Side-chain swaps in a minibinder against YbaB

A binder for this site on YbaB, a nucleoid-associated protein from Mycobacteriaceae, faces a mixed chemical surface. The target presents a long helix on which leucines and valines lie among charged and polar side chains. Covering the nonpolar groups is favorable, but any charge shut away from water in the process needs a new partner.

The target sequence is: MTGPAQHPSGASPNPKPDHAANFDNLGDAEKVKFVRNETAGALAHLDKLLRDLDDIGAGIDDPDGLVSLSLGFDGHLIEIHIADAIGQVMTNIDLENRLNGLFAAGTEGITEMREEFWKHAAEDSE

The starting binder, a helical miniprotein of 64 residues, is: SFNLKAALEETFSAVKASGDKTSLLAFKSEAERLFGLYKKIGDEKNAKISENMIKKAEKEIAKL

All structures and effects described here are predictions from a structural model, plausible but untested by experiment. Each variant is built on the reference, meaning the best design so far, and compared with it. Swaps are carried forward only when a variant becomes the new reference.

Does the variant with binder swaps Leu4 to Pro and Leu37 to Phe retain less affinity than the starting reference? Yes, it is predicted to retain far less. In the reference, Leu4 only grazes target Thr39, while Leu37 rests against target Val35 and Glu38. The variant has no reliable placement on the target. Proline may disturb the first helix, or phenylalanine may be too bulky, but the effects cannot be separated.

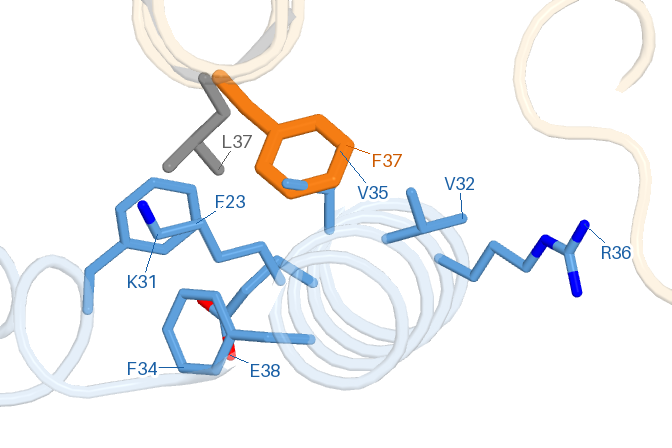
Leu37 to Phe is overlaid on the reference pose, with the old side chain gray, the new one orange and target residues, including Val35 and Glu38, blue. Here and below, any dashes link polar atoms that lie close in one sampled model; some don't hold up in repeat predictions, and the text doesn't count them.

Does Ala26 to Arg make this binder stickier to the target? No, it is modelled as less sticky. The alanine, on the second helix, sits just within reach of target Leu46 and Leu49. Arginine lies against Leu49 and Trp118 and forms a salt bridge with target Asp52. However, the binder shifts, gaining some contacts and losing others, including binder Val15 with target Leu50 and binder Asp20 with target Leu53. Making room for arginine may cost more than the bridge repays.

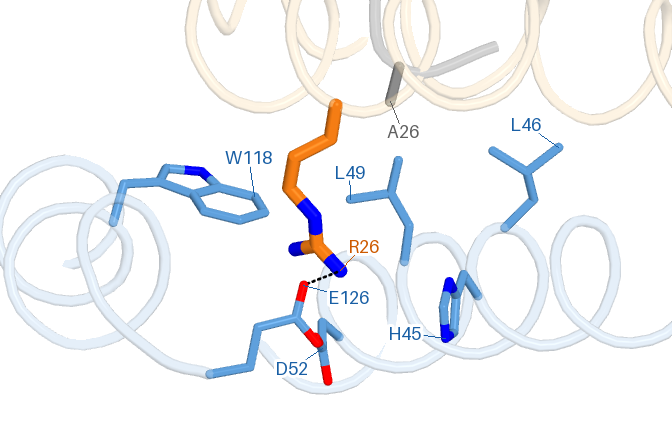
Ala26 to Arg is shown with target Leu46, Leu49, Asp52 and Trp118.

Does the Phe2 to Met variant gain or lose affinity compared with the reference? It loses a great deal of predicted affinity. Phe2, in the binder's opening loop, covers target Thr39 and Leu43, and with methionine no dependable bound arrangement emerges. The old contacts alone do not explain so large a loss.

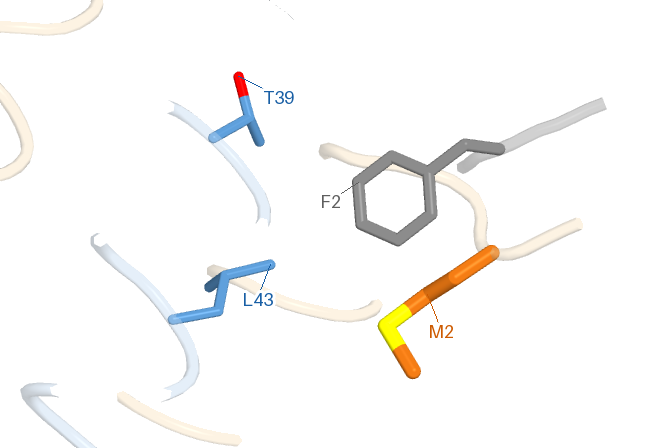
Phe2 to Met is overlaid on the reference pose beside target Thr39 and Leu43.

Does a binder combining Ala14 to Ile, Leu37 to Ser and Ile41 to Met retain less affinity than the reference? Yes, its computed affinity is far lower. Ala14 originally brushes target Leu50, Leu37 meets Val35 and Glu38, and Ile41 nestles against Phe23, Lys31 and Val35. The variant cannot be placed with confidence. Serine plausibly removes nonpolar cover from target Val35, although either accompanying swap could contribute.

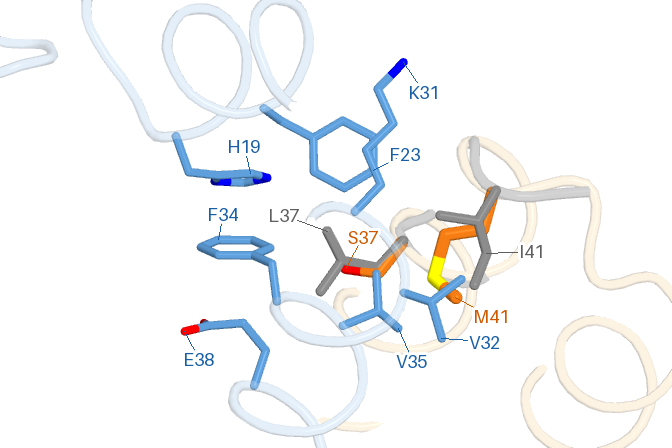
Ile41 to Met and Leu37 to Ser are overlaid on the reference pose near target Phe23, Lys31, Val35 and Glu38.

Do Ala26 to Asn and Phe27 to Trp make the binder stickier? No, it is predicted to be far less sticky. In the reference, Phe27 leans on target Leu46, which Ala26 only skims. Both replacements are larger and might crowd the middle of the interface, but the variant's position is too uncertain to show this.

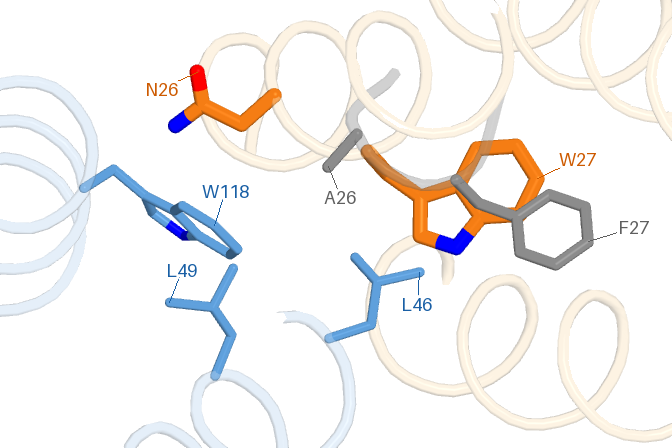
Ala26 to Asn and Phe27 to Trp appear with target Leu46, Leu49 and Trp118.

Is affinity gained or lost when the binder takes Ser23 to Tyr, Glu30 to Phe and Leu37 to Arg together? Much of the predicted affinity is lost. Ser23 lightly touches target Leu49, Leu53 and Trp118, while Glu30 lies across Ala42 and Leu46 and hydrogen-bonds to His45. No trustworthy pose remains after the swaps. Phenylalanine cannot supply that hydrogen bond, and arginine puts a charge where Leu37 covers target Val35, so there are several possible causes.

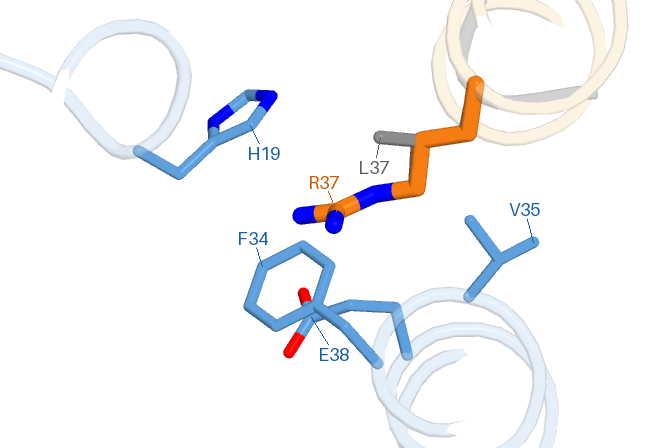
Leu37 to Arg is overlaid on the reference pose near target Phe34, Val35 and Glu38.

Does the binder with Leu8 to Tyr and Lys40 to Ile retain less affinity than the reference? Yes, it is expected to retain far less. Leu8 scarcely reaches target Leu43, and Lys40, late in the second helix, rests on target Phe23. The variant finds no convincing fit, leaving it unclear which swap is responsible.

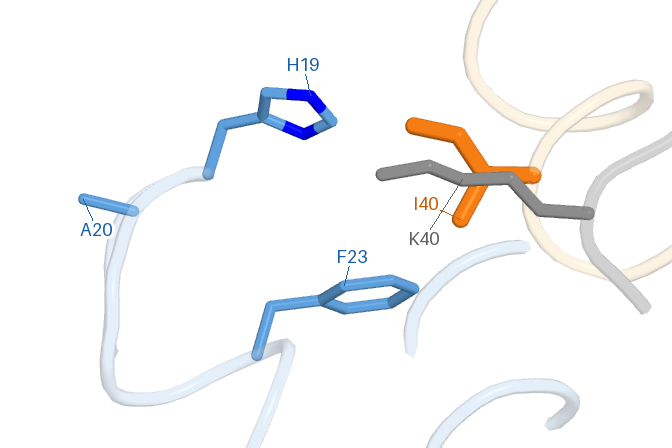
Lys40 to Ile is shown with target His19, Ala20 and Phe23.

Does Ala7 to Ser make the binder stickier? No, it is modelled as about equally sticky, and the reference stays. Both side chains sit against target Leu43, although the binder shifts. This spot on the first helix seems to tolerate a small hydroxyl group without profiting from it.

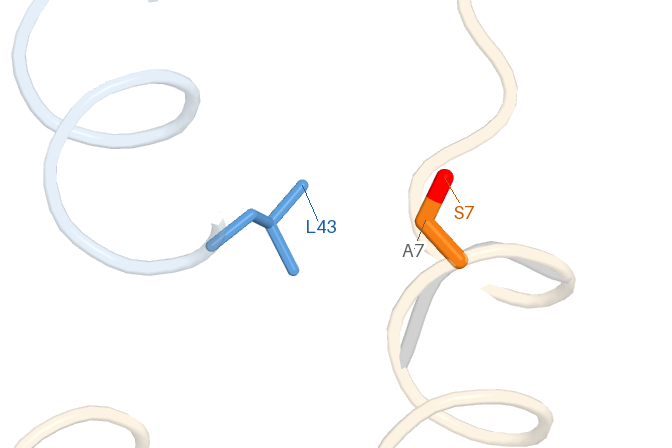
Ala7 to Ser appears beside target Leu43, with the old binder overlaid on the new pose.

Does the binder gain or lose affinity with Lys40 to Met alone? It loses heavily in the prediction. Lysine contacts target Phe23, whereas the methionine variant has no well-defined bound position. Methionine ordinarily suits an aromatic neighbor, so that contact offers no explanation. Together with the isoleucine variant, the result suggests that a sizable nonpolar group is unwelcome here.

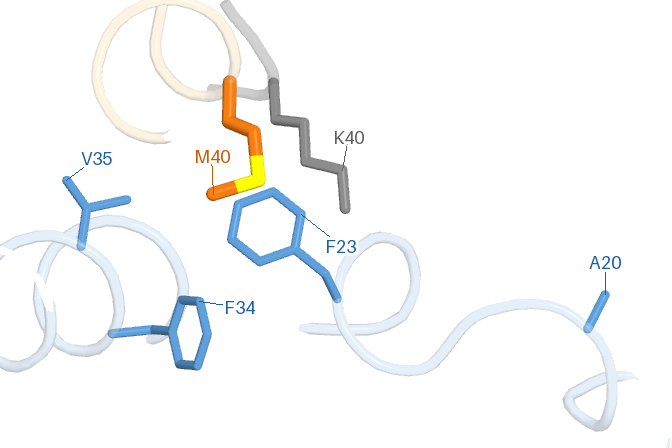
Lys40 to Met is shown with target Ala20, Phe23, Phe34 and Val35.

Does the Ser18 to Lys variant retain less affinity than the reference? No, it is predicted to hold more, and it becomes the new reference. Serine, at the end of the binder's first helix, contacts only target Phe73. Lysine keeps that contact, extends along target Leu50 and Leu53, and forms a salt bridge with Asp54. Its hydrocarbon stem and charged tip probably suit a patch where leucines border an acid.

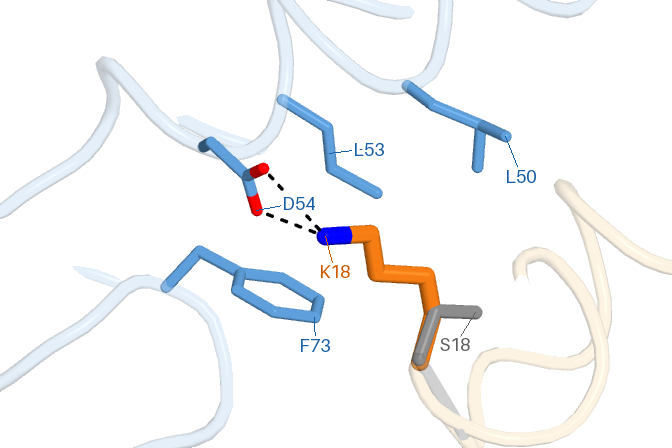
Ser18 to Lys is shown with target Leu50, Leu53, Asp54 and Phe73.

Does Leu8 to Lys make this binder stickier? No, it is computed to be less sticky. Leucine grazes target Leu43, and lysine only grazes Thr39 and Leu43, with no salt bridge. Nearby contacts rearrange, with binder Thr11 reaching Leu43 and binder Phe2 leaving Thr39. Leucine may mainly support the binder's own fold, a role that a charged residue would fill poorly.

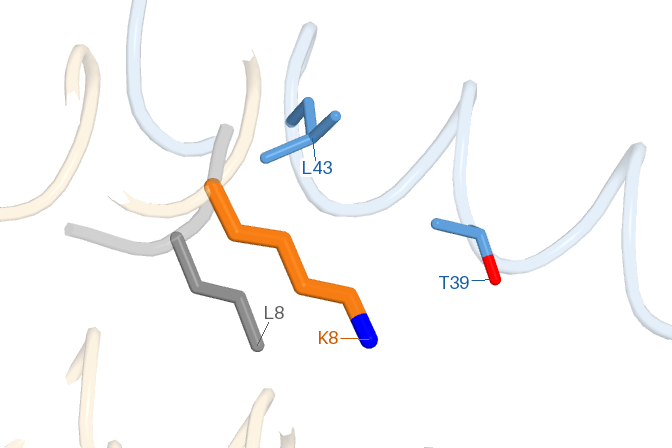
Leu8 to Lys appears beside target Thr39 and Leu43.

Does the Ala14 to Arg variant gain or lose affinity against the reference? Neither; predicted affinity is about the same, and the reference is unchanged. Where the binder's alanine hardly meets target Leu50, arginine lies against it and forms a salt bridge with Asp47. It also approaches target Arg51, and repulsion between the like charges may cancel the benefit.

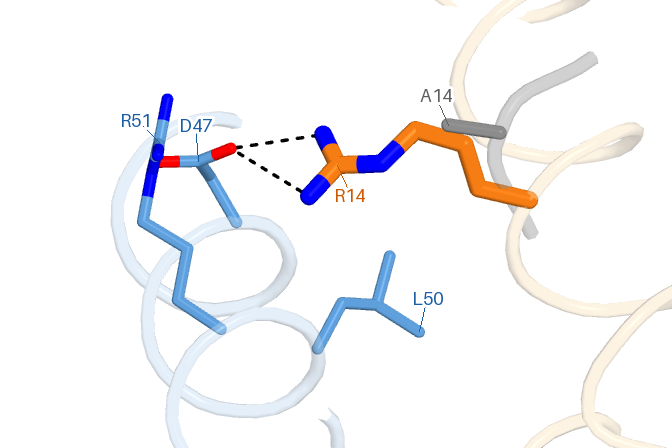
Ala14 to Arg is shown with target Asp47, Leu50 and Arg51.

Does the binder retain less affinity when Ala14 to Arg comes with Thr22 to Asn and Lys40 to Gly? No, it holds more in the model, and all three swaps enter the reference. Arg14 again engages target Asp47 and Leu50, now without the close approach to Arg51. Asn22 rests on target Trp118 as threonine does, while Gly40 largely gives up target Phe23. Since arginine alone makes little difference, the gain presumably involves one or both companions, perhaps acting with it.

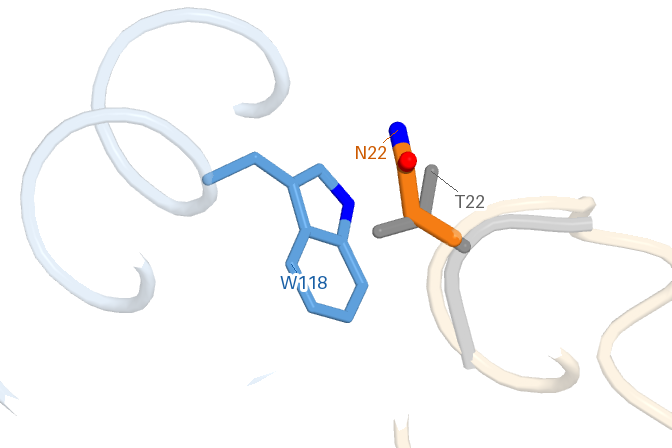
Thr22 to Asn appears beside target Trp118.

Do Ala7 to Ser, Glu30 to Arg and Tyr38 to His make the binder stickier? No, it is predicted to be far less sticky. Ser7 loosens the contact with target Leu43. Arg30 keeps a hydrogen bond to target His45 but no longer covers Ala42 and Leu46. His38 touches target Val35 and Thr39 but lacks tyrosine's hydrogen bond to the latter. The binder also shifts and sheds packing elsewhere, so the damage appears spread across the interface.

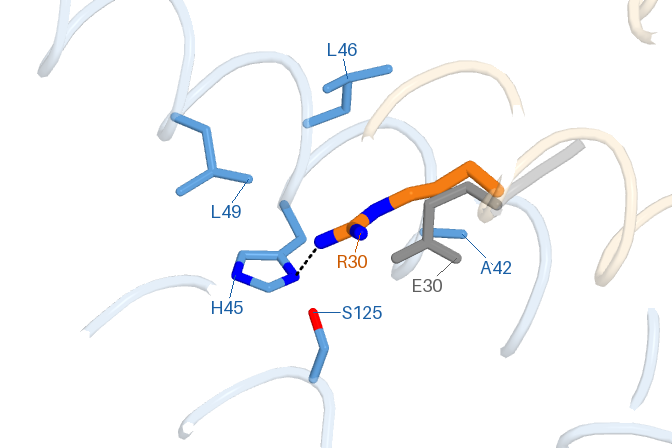
Glu30 to Arg is shown with target Ala42, His45, Leu46 and Leu49.

Is affinity gained or lost with binder swaps Asn22 to Phe and Glu30 to Ser? It is lost, according to the prediction. Phe22 preserves the contact with target Trp118. Ser30 still meets target Leu46 but loses Ala42 and the hydrogen bond to His45. Binder Leu34 also parts from Ala42, and binder Ser23 from Trp118. A thinner central interface is a plausible cause, though neither swap is tested alone.

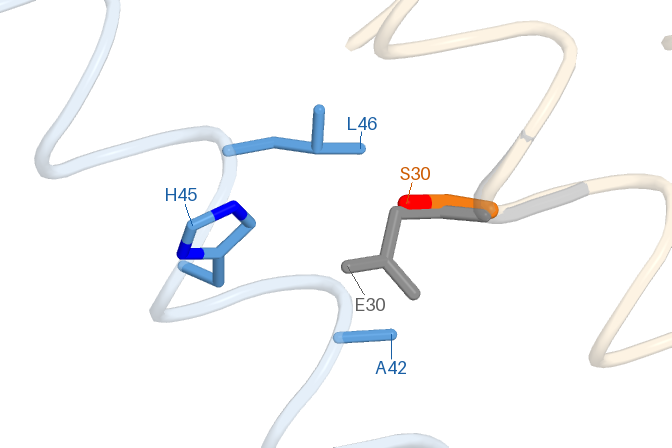
Glu30 to Ser appears with target Ala42, His45 and Leu46.

Does the Phe2 to Lys variant retain less affinity than the reference? No, it is expected to retain about the same, and the binder keeps Phe2. The ring's contacts with target Thr39 and Leu43 vanish, and lysine finds no lasting partner. Those contacts therefore seem dispensable in this reference. The earlier loss with methionine may reflect a starting design less able to absorb change.

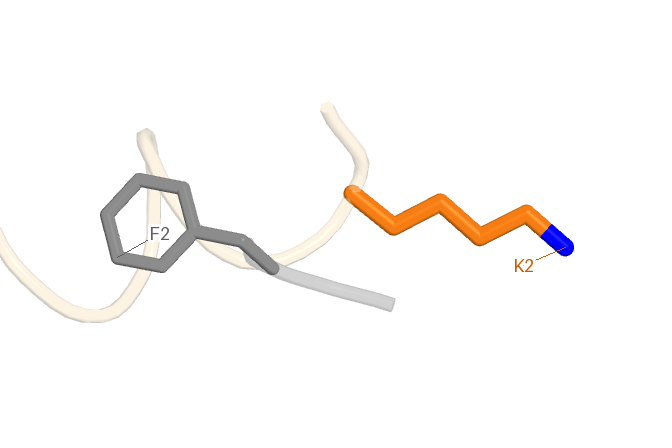
Phe2 to Lys is shown with the old binder overlaid on the new pose and no target residue near enough to draw.

Do Ala7 to Leu and Ser23 to Leu make the binder stickier? Yes, it is modelled as stickier, and this variant becomes the reference. Leu7 brings a larger nonpolar group to target Leu43. Leu23 keeps serine's contact with target Trp118 and also settles against Leu49 and Leu50. Binder Lys18 and Asp20 close in on target Leu53, while binder Phe2 trades Leu43 for Arg36. Fuller burial of the target's leucines is the likely benefit, with each swap's share unknown.

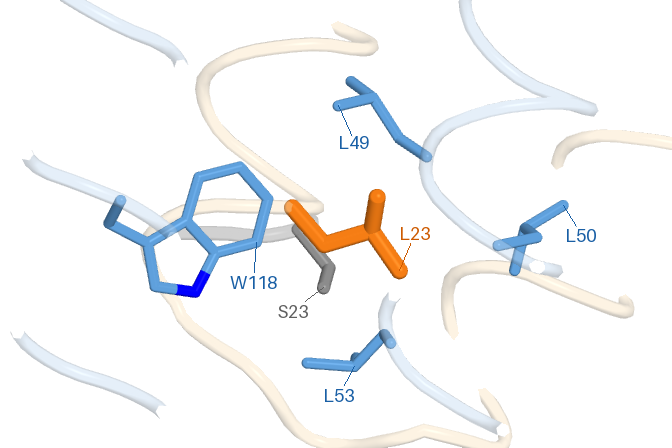
Ser23 to Leu is shown with target Leu49, Leu50, Leu53 and Trp118.

Does the binder gain or lose affinity with Asn22 to Ile? It loses predicted affinity. Both residues lie against target Trp118, so the contacts do not account for the difference. Asparagine may better suit the start of the second helix or partial exposure to water, which would also fit the loss in the variant carrying Phe22.

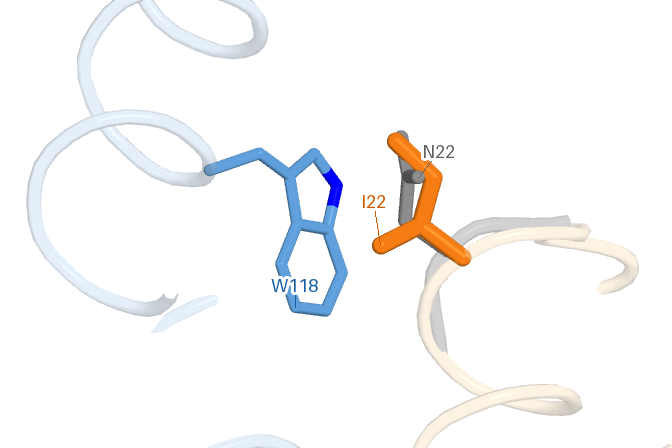
Asn22 to Ile appears beside target Trp118.

The best design overall carries Ala7 to Leu, Ala14 to Arg, Ser18 to Lys, Thr22 to Asn, Ser23 to Leu and Lys40 to Gly, and its predicted binding is far better than that of the start.

Its sequence is: SFNLKALLEETFSRVKAKGDKNLLLAFKSEAERLFGLYKGIGDEKNAKISENMIKKAEKEIAKL

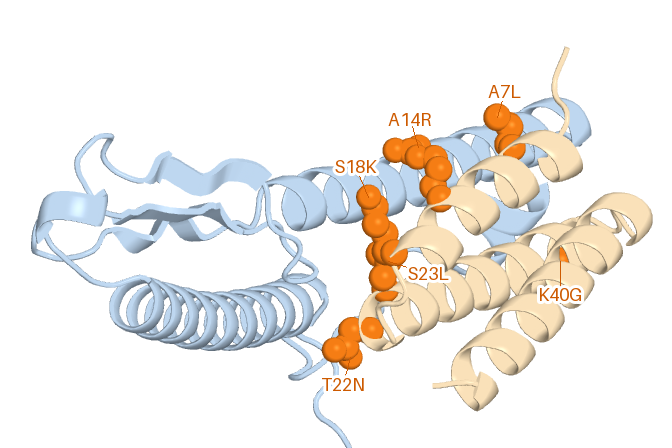
The whole final complex shows the target in pale blue and the binder in pale orange, with side chains that differ from the start as orange spheres.

Against this target, the predictions favor nonpolar cover along the long helix. Binder Leu7 meets target Leu43, Thr11 and Phe27 meet Leu46, Val15 meets Leu50, and Leu23 spans Leu49, Leu50 and Trp118. Farther along, binder Leu34 covers target Thr39 and Ala42, while Leu37, Tyr38 and Ile41 gather around target Val35.

They also favor side chains that combine packing with a matched polar group. Lysine at binder position 18, paired with target Asp54, is the clearest case. Binder Glu30 and Tyr38 hydrogen-bond to target His45 and Thr39, respectively. Binder Arg14, Asp20 and Arg33 pair with target Asp47, Arg114 and Glu38, although Arg14 alone brings no predicted gain.

The predictions favor keeping leucine at binder position 8 and asparagine at 22, and they accept glycine at 40. They disfavor methionine at 2 or 40, arginine at 26, and every tested combination that replaces Glu30 or Leu37. An added salt bridge appears most useful when it avoids like charges and leaves the surrounding packing in place.